# Minibinder design against a Rhodobacterales DUF4440 protein

The binder covers a surface made mostly of loops, with some neighbouring strand residues, on a DUF4440 domain-containing protein from Rhodobacterales. This surface mixes hydrophobic side chains, exposed backbone and acidic residues. The 81-residue minibinder meets it mainly through its first two helices.

Target sequence: MSAPTPEDFHRRFAALWAARDAEALSELLAQDATMLTLTGLWCEGRKEILAALKAELSGAFARSRLVTGKTDLRPLGPGATLVHQRFVLSGLVDAEGRDAGRIGAVLTAVLLARKAGSDAVTLHFTVVEG

Starting binder sequence: MTPENRRHIEYLETLREQARRSGPRMARVLELGIIGVVAEMDPRDPEFESAVRRQIRELRRQGLFSEALLRRLEALARRGS

Predicted structure:
Amino acid sequence: MSAPTPEDFHRRFAALWAARDAEALSELLAQDATMLTLTGLWCEGRKEILAALKAELSGAFARSRLVTGKTDLRPLGPGATLVHQRFVLSGLVDAEGRDAGRIGAVLTAVLLARKAGSDAVTLHFTVVEG
Amino acid sequence: MTPENRRHIEYLETLREQARRSGPRMARVLELGIIGVVAEMDPRDPEFESAVRRQIRELRRQGLFSEALLRRLEALARRGS
Repeated sequence: MSAPTPEDFHRRFAALWAARDAEALSELLAQDATMLTLTGLWCEGRKEILAALKAELSGAFARSRLVTGKTDLRPLGPGATLVHQRFVLSGLVDAEGRDAGRIGAVLTAVLLARKAGSDAVTLHFTVVEG
Repeated sequence: MTPENRRHIEYLETLREQARRSGPRMARVLELGIIGVVAEMDPRDPEFESAVRRQIRELRRQGLFSEALLRRLEALARRGS
């Protein structure tokens, strides 16, 4: 599996989210990465990250899409990039299947260089509307 | 409580807190997740019904969730009887 560049990370993430591919999503993170999910769950390691993504993508966010907004990349030094990616969650439904509107979120990640691309050593979602 | 049911309750508590931080729109989105968590719990656990009823009480107190959610959870809690 090819790893994305820091510039392409958010597009790959959003595409895999739309595909409900929790395994491929988890592979965007390092084996020992940490993650804070949209449901506020703190995950340590790819195993916990995969389990959480499966739960979210088959549960509350099963029909959601991450609509890309502003992308902000900040180099932190050689081979390290801070990403702030604004997303709008669309396709949200309530327990009765009715449209629940849209919710804004910011994805914050620290990406480290690999042979071909990068992976995230940490990735946090922060909901920005409430 | 079994370790698996404990993990389910902890996850449900995370969902309640995210709803509190994010408001009623997020709460309605999280309802499907809450239903799924309780549906996956093992109702043979002796603490199952009391644990779920405690969560129903907290969800009602928060005032962010639909009556449909609360009815679904009450029905799921009865599986432990």

All structures and binding effects described here are computed predictions, not measurements. Each candidate adds one mutation to the working design, meaning the best binder so far, and only improvements are carried forward.

## 1. Binder Met26

Tyrosine in place of Met26 leaves predicted binding about as it is. Like methionine, the ring lies against target Phe61, Ile103 and Val127, and it adds a hydrogen bond to the backbone of target Leu38. Binder Tyr11 and Arg72 also gain hydrogen bonds, while binder Arg25 loses its packing against target Ile103. Gains and losses may cancel, and Met26 stays.

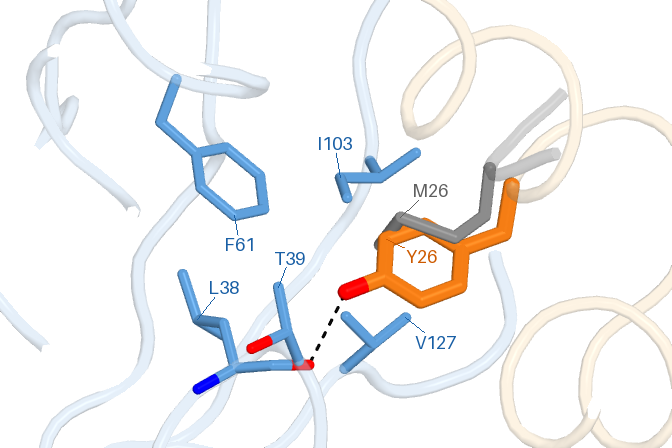
Tyrosine (orange, new) in place of binder Met26 (gray, old), with target Leu38, Phe61, Ile103 and Val127 in blue. Throughout, dashed lines are the polar contacts of just the one model drawn; the text goes by what most predictions agree on, which may be fewer bonds.

## 2. Binder Gly23

Swapped into the working design, tryptophan in place of Gly23 severely impairs predicted binding. This loop glycine has no stable contact with the target, yet the candidate cannot be placed reliably. The loop may need glycine's flexibility, or lack room for a large ring.

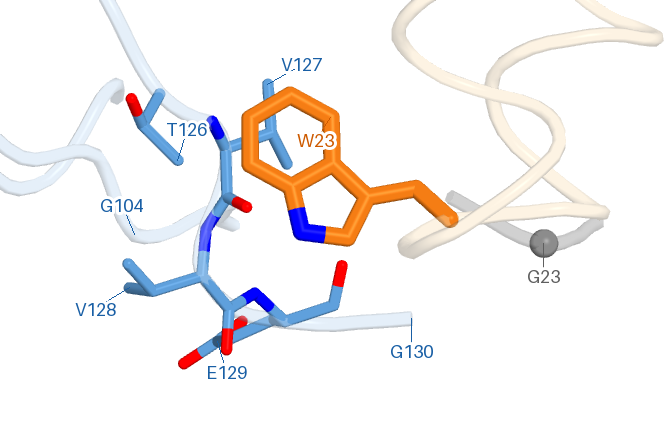
Tryptophan in place of Gly23, overlaid on the earlier pose, near target Val127, Val128 and Glu129.

## 3. Binder Gly23

Predicted affinity with tyrosine in place of Gly23 is badly compromised. Again no dependable binding arrangement emerges. Both aromatic replacements fit the idea of a cramped or sharply turning loop, though they cannot distinguish crowding from backbone strain.

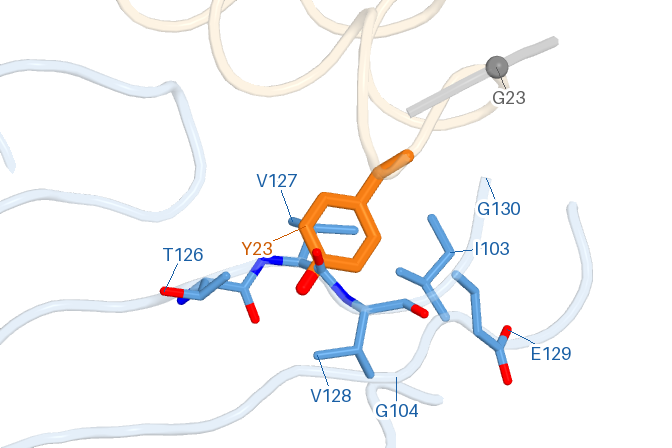
Tyrosine in place of Gly23, overlaid on the earlier pose, near target Ile103, Val127 and Glu129.

## 4. Binder Ser22

The candidate with glutamate in place of Ser22 is predicted to underperform the working design by a wide margin. Serine, in helix 1, only grazes target Val127 and Glu129. With glutamate the complex is uncertain, plausibly because the new carboxylate repels target Glu129.

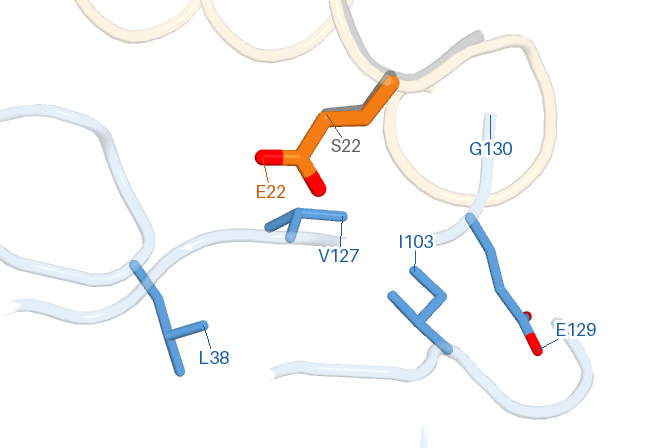
Glutamate in place of Ser22, overlaid on the earlier pose, near target Val127 and Glu129.

## 5. Binder Arg25

Introduce aspartate in place of Arg25 and predicted binding declines. From helix 2, arginine hydrogen-bonds to the backbone of target Arg102 and rests on target Ile103. The candidate has no reliable pose, but a short, acidic side chain probably cannot fill either role.

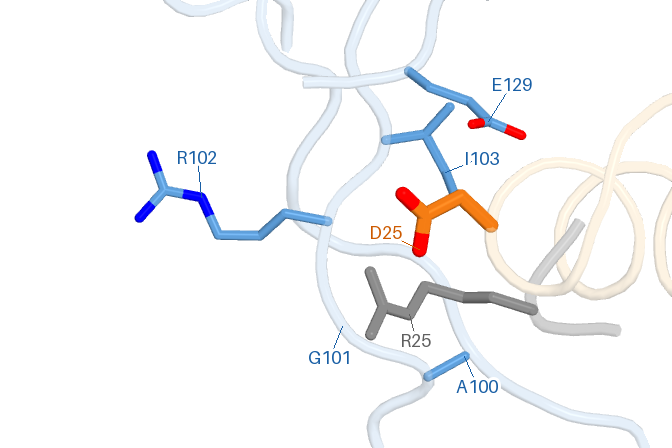
Aspartate in place of Arg25, with target Arg102, Ile103 and Glu129.

## 6. Binder Leu32

What phenylalanine in place of Leu32 does to predicted binding is weaken it. Leucine, in helix 2, sits against the target loop at Asp94 and Ala95. The rigid ring may fit that loop less well, although the candidate's placement is too uncertain to show it.

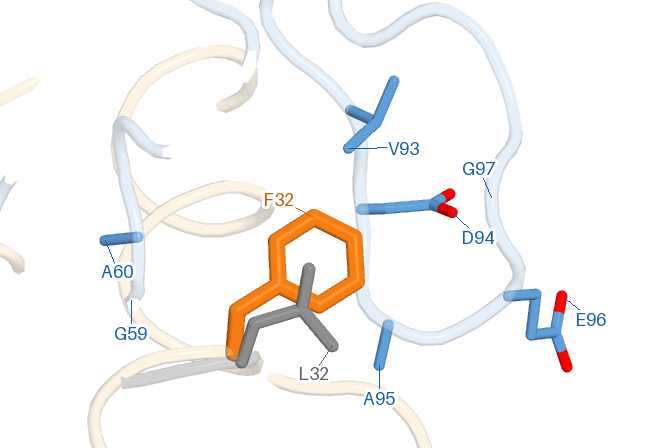
Phenylalanine in place of Leu32, overlaid on the earlier pose, near target Asp94, Ala95 and Glu96.

## 7. Binder Leu30

In the working design, alanine in place of Leu30 sharply impairs modelled binding and leaves no trustworthy pose. Leucine only brushes target Thr39, Ala60 and Phe61, so interface contacts do not explain the loss. It may instead support helix 2 within the binder's own fold.

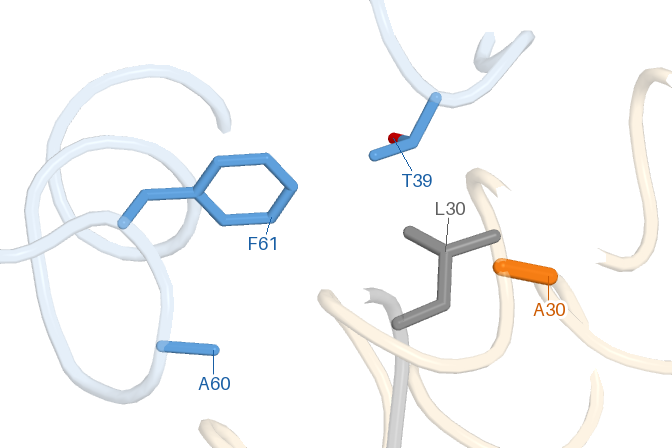
Alanine in place of Leu30, with target Thr39, Ala60 and Phe61.

## 8. Binder Gln18

Predicted affinity with threonine in place of Gln18 is improved. Glutamine, in helix 1, touches target Leu38 and Thr39 and hydrogen-bonds to the backbone of the former. Threonine packs against target Thr39 alone and bonds to its backbone instead. A shorter side chain may let the helix settle more comfortably on this loop. Thr18 joins the working design.

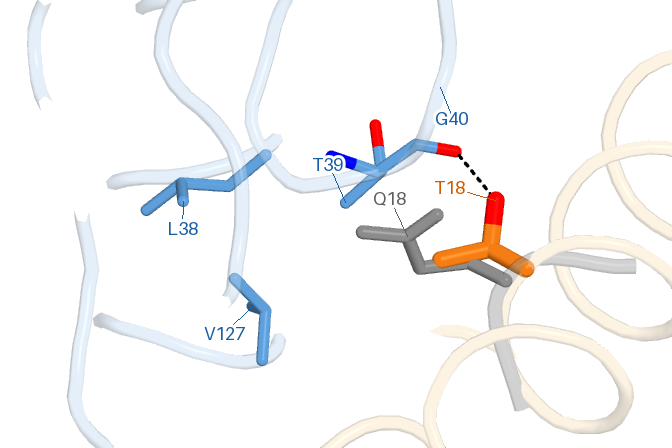
Threonine in place of Gln18, with target Leu38, Thr39 and Gly40.

## 9. Binder Ser22

The candidate with histidine in place of Ser22 is predicted to outperform the working design. Serine by now rests on target Val127, as does histidine, while binder Met26 loses contact with target Phe61. These contacts do not explain the gain, but the ring may cover the valine more fully without glutamate's negative charge. His22 is carried forward with Thr18.

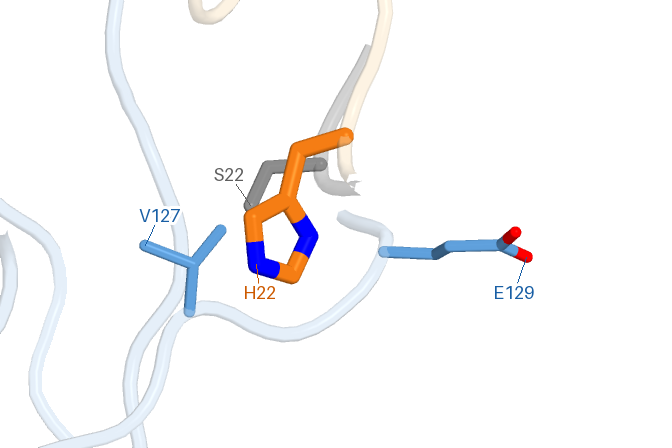
Histidine in place of Ser22, with target Val127 and Glu129.

## 10. Binder Tyr11

Introduce leucine in place of Tyr11 and the result is a decline in predicted binding. Tyrosine, in helix 1, lies against target Leu41 and Ala55 and hydrogen-bonds to target Thr39. Leucine keeps only the contact with target Leu41. Its shorter reach seems to cost more than is recovered by new packing between binder Leu30 and target Thr39.

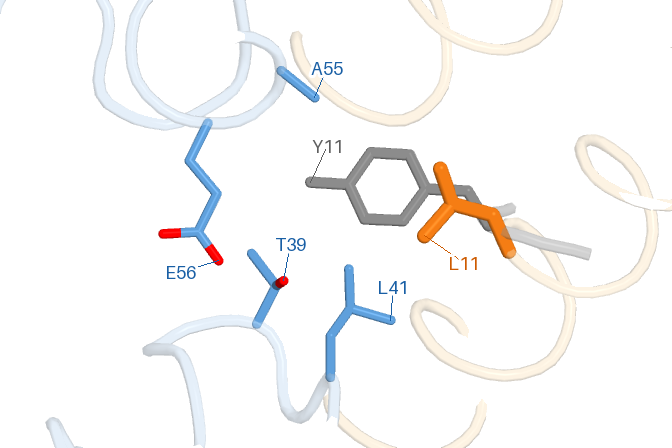
Leucine in place of Tyr11, with target Thr39, Leu41 and Ala55.

## 11. Binder Glu31

Tyrosine in place of Glu31 greatly weakens predicted binding. Glutamate, in helix 2, touches target Ala95 and hydrogen-bonds to its backbone. With tyrosine the binder has no well-defined placement, perhaps because a bulky ring cannot reproduce that geometry.

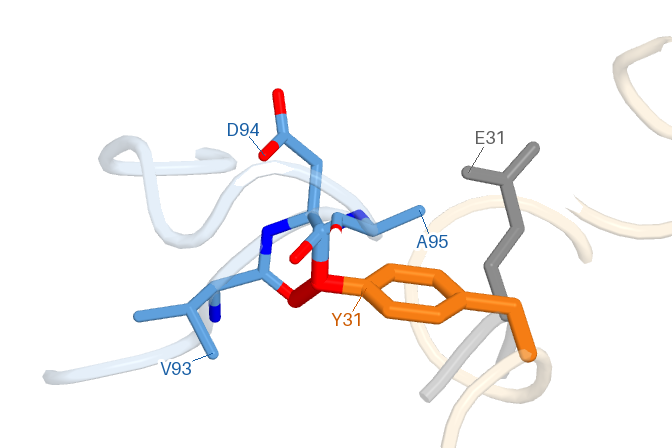
Tyrosine in place of Glu31, with target Val93, Asp94 and Ala95.

## 12. Binder Thr18

Swapped into the working design, alanine in place of Thr18 boosts predicted binding. Alanine still packs against target Thr39 but gives up the backbone hydrogen bond, and binder Thr14 loses contact with target Gly40. Small size therefore appears to matter more here than hydrogen bonding, and alanine's preference for helices may help. The working design now carries Ala18 and His22.

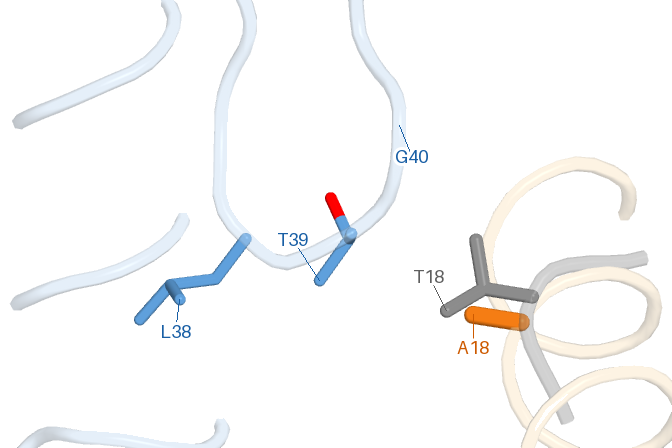
Alanine in place of Thr18, with target Leu38, Thr39 and Gly40.

## 13. Binder Ala18

Expected affinity with arginine in place of Ala18 is severely compromised. Alanine fits against target Thr39, whereas the arginine candidate yields no convincing complex. Together with glutamine and threonine, this suggests that the site has little room for a long side chain.

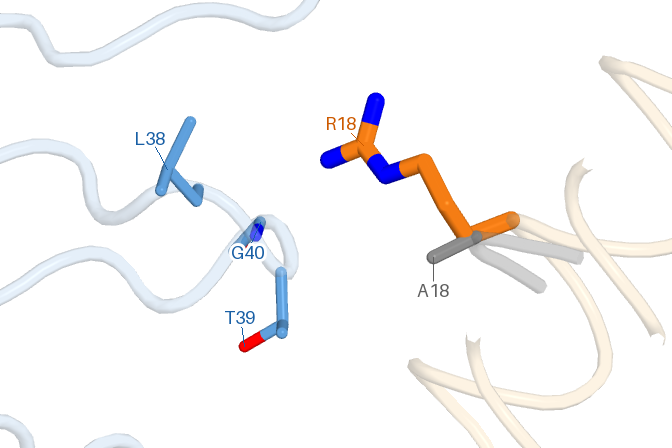
Arginine in place of Ala18, with target Leu38, Thr39 and Gly40.

## 14. Binder Arg28

The candidate with histidine in place of Arg28 falls far below the working design in predicted binding. Arginine, in helix 2, lies against target Asp94, while histidine merely skims target Val93 and Asp94. Binder Glu31 also loses its hydrogen bond to target Ala95. Arginine's length and positive charge probably suit this acidic loop.

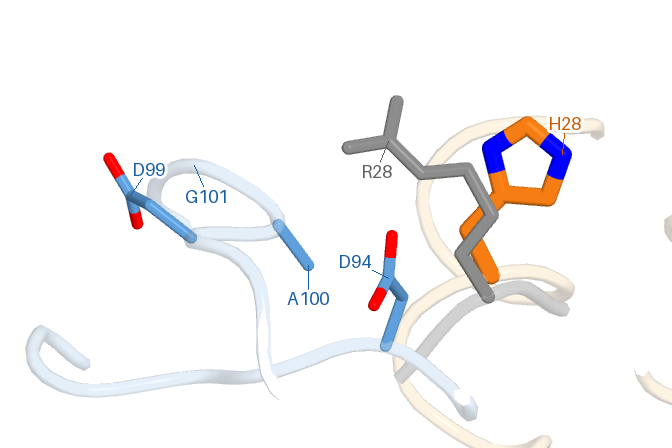
Histidine in place of Arg28, with target Asp94, Asp99 and Ala100.

## 15. Binder Thr14

Introduce histidine in place of Thr14 and there is essentially no shift in predicted binding. Histidine keeps threonine's contact with target Leu41, extends to target Thr39 and Gly40, and hydrogen-bonds to the backbone and side chain of target Thr39. Binder Arg21 also bonds to that backbone. The cost of burying polar groups may offset these additions, and Thr14 stays.

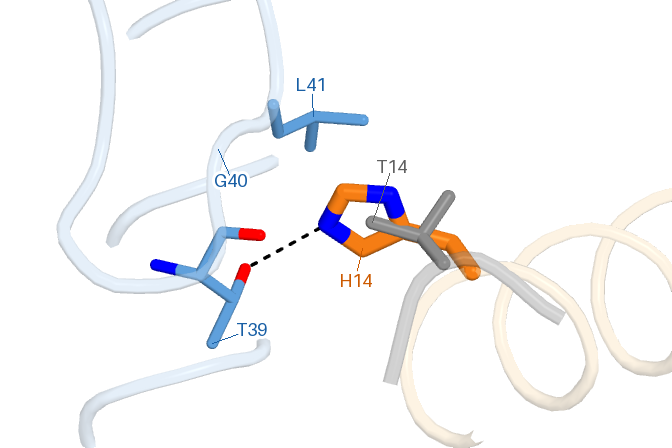
Histidine in place of Thr14, with target Thr39, Gly40 and Leu41.

## 16. Binder Tyr11

What glutamine in place of Tyr11 does to modelled binding is weaken it drastically. Tyrosine spans target Leu41 and Ala55, and with glutamine the binder's position becomes uncertain. A flexible polar amide is probably a poor partner for this nonpolar patch.

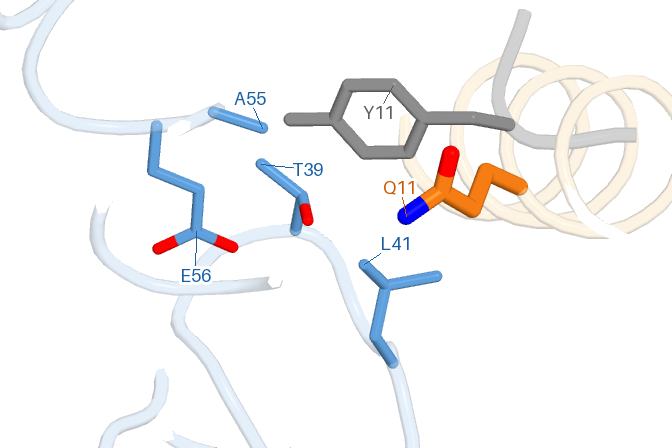
Glutamine in place of Tyr11, with target Leu41, Ala55 and Glu56.

## 17. Binder Glu31

Placed in the working design, aspartate in place of Glu31 strongly impairs predicted binding. Aspartate still touches target Ala95 but loses the backbone hydrogen bond, and binder Ala68 parts from target Glu96. Glutamate's extra reach seems to outweigh the drawback of bringing its charge close to target Asp94.

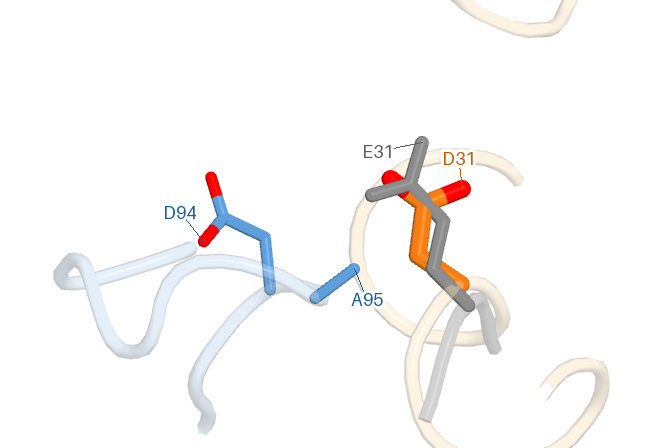
Aspartate in place of Glu31, with target Asp94 and Ala95.

## 18. Binder Arg25

Computed affinity with tyrosine in place of Arg25 is heavily compromised, and no reliable complex emerges. Since neutral tyrosine falls short as well as aspartate, negative charge is unlikely to be the whole explanation. Arginine may be suited to lying along target Ile103 while reaching the backbone of target Arg102.

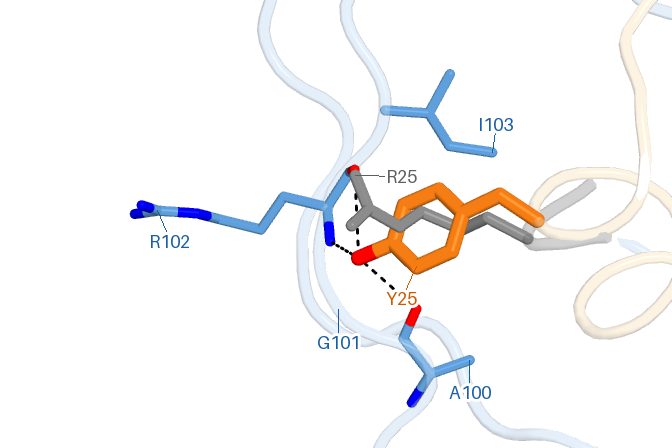
Tyrosine in place of Arg25, with target Ala100, Arg102 and Ile103.

## 19. Binder Tyr11

The candidate with glutamate in place of Tyr11 is predicted to fall far short of the working design and cannot be positioned with confidence. It removes the ring that covers target Leu41 and Ala55. Repulsion from target Glu56 may contribute, but the similar result with glutamine points to lost hydrophobic packing.

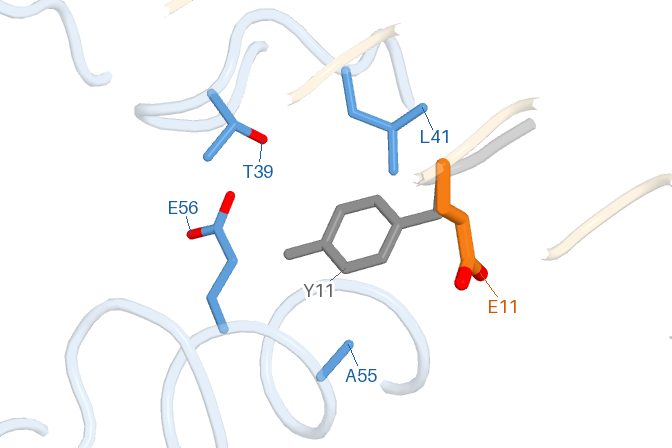
Glutamate in place of Tyr11, with target Leu41, Ala55 and Glu56.

## The final design

The best design overall is candidate 12, with alanine in place of Gln18 and histidine in place of Ser22. Its predicted binding is far better than that of the starting binder, and its interface is modelled with confidence.

Final binder sequence: MTPENRRHIEYLETLREAARRHGPRMARVLELGIIGVVAEMDPRDPEFESAVRRQIRELRRQGLFSEALLRRLEALARRGS

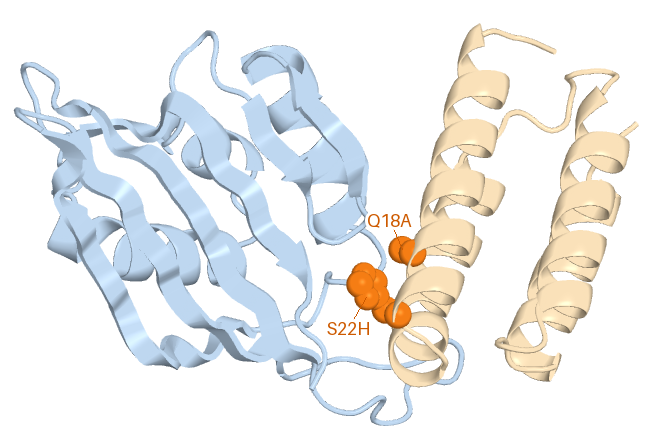
The final complex, with the target pale blue, the binder pale orange, and binder Ala18 and His22 as orange spheres.

## What this target wants from a binder

On binder helix 1, the predictions favor tyrosine at position 11 over target Leu41 and Ala55, a small residue at 18 against target Thr39, and histidine at 22 against target Val127. On helix 2, they favor long, charged side chains that reach the target's loops: arginine at 25 for the backbone of target Arg102, arginine at 28 for target Asp94, and glutamate at 31 for the backbone of target Ala95.

Binder Met26 and Val29 together cover the hydrophobic patch of target Phe61, Leu92, Ile103 and Val127, although position 29 is untested. Binder Gly23 and Leu30 appear worth keeping despite little direct contact.

The predictions disfavor aromatic rings at binder positions 23, 25, 31 and 32, acids at 11, 22 and 25, long side chains at 18, and shorter ones at 11, 28, 30 and 31. Extra hydrogen bonds from positions 14 and 26 bring no clear predicted gain, which suggests that fit matters more on this surface than added polar contacts.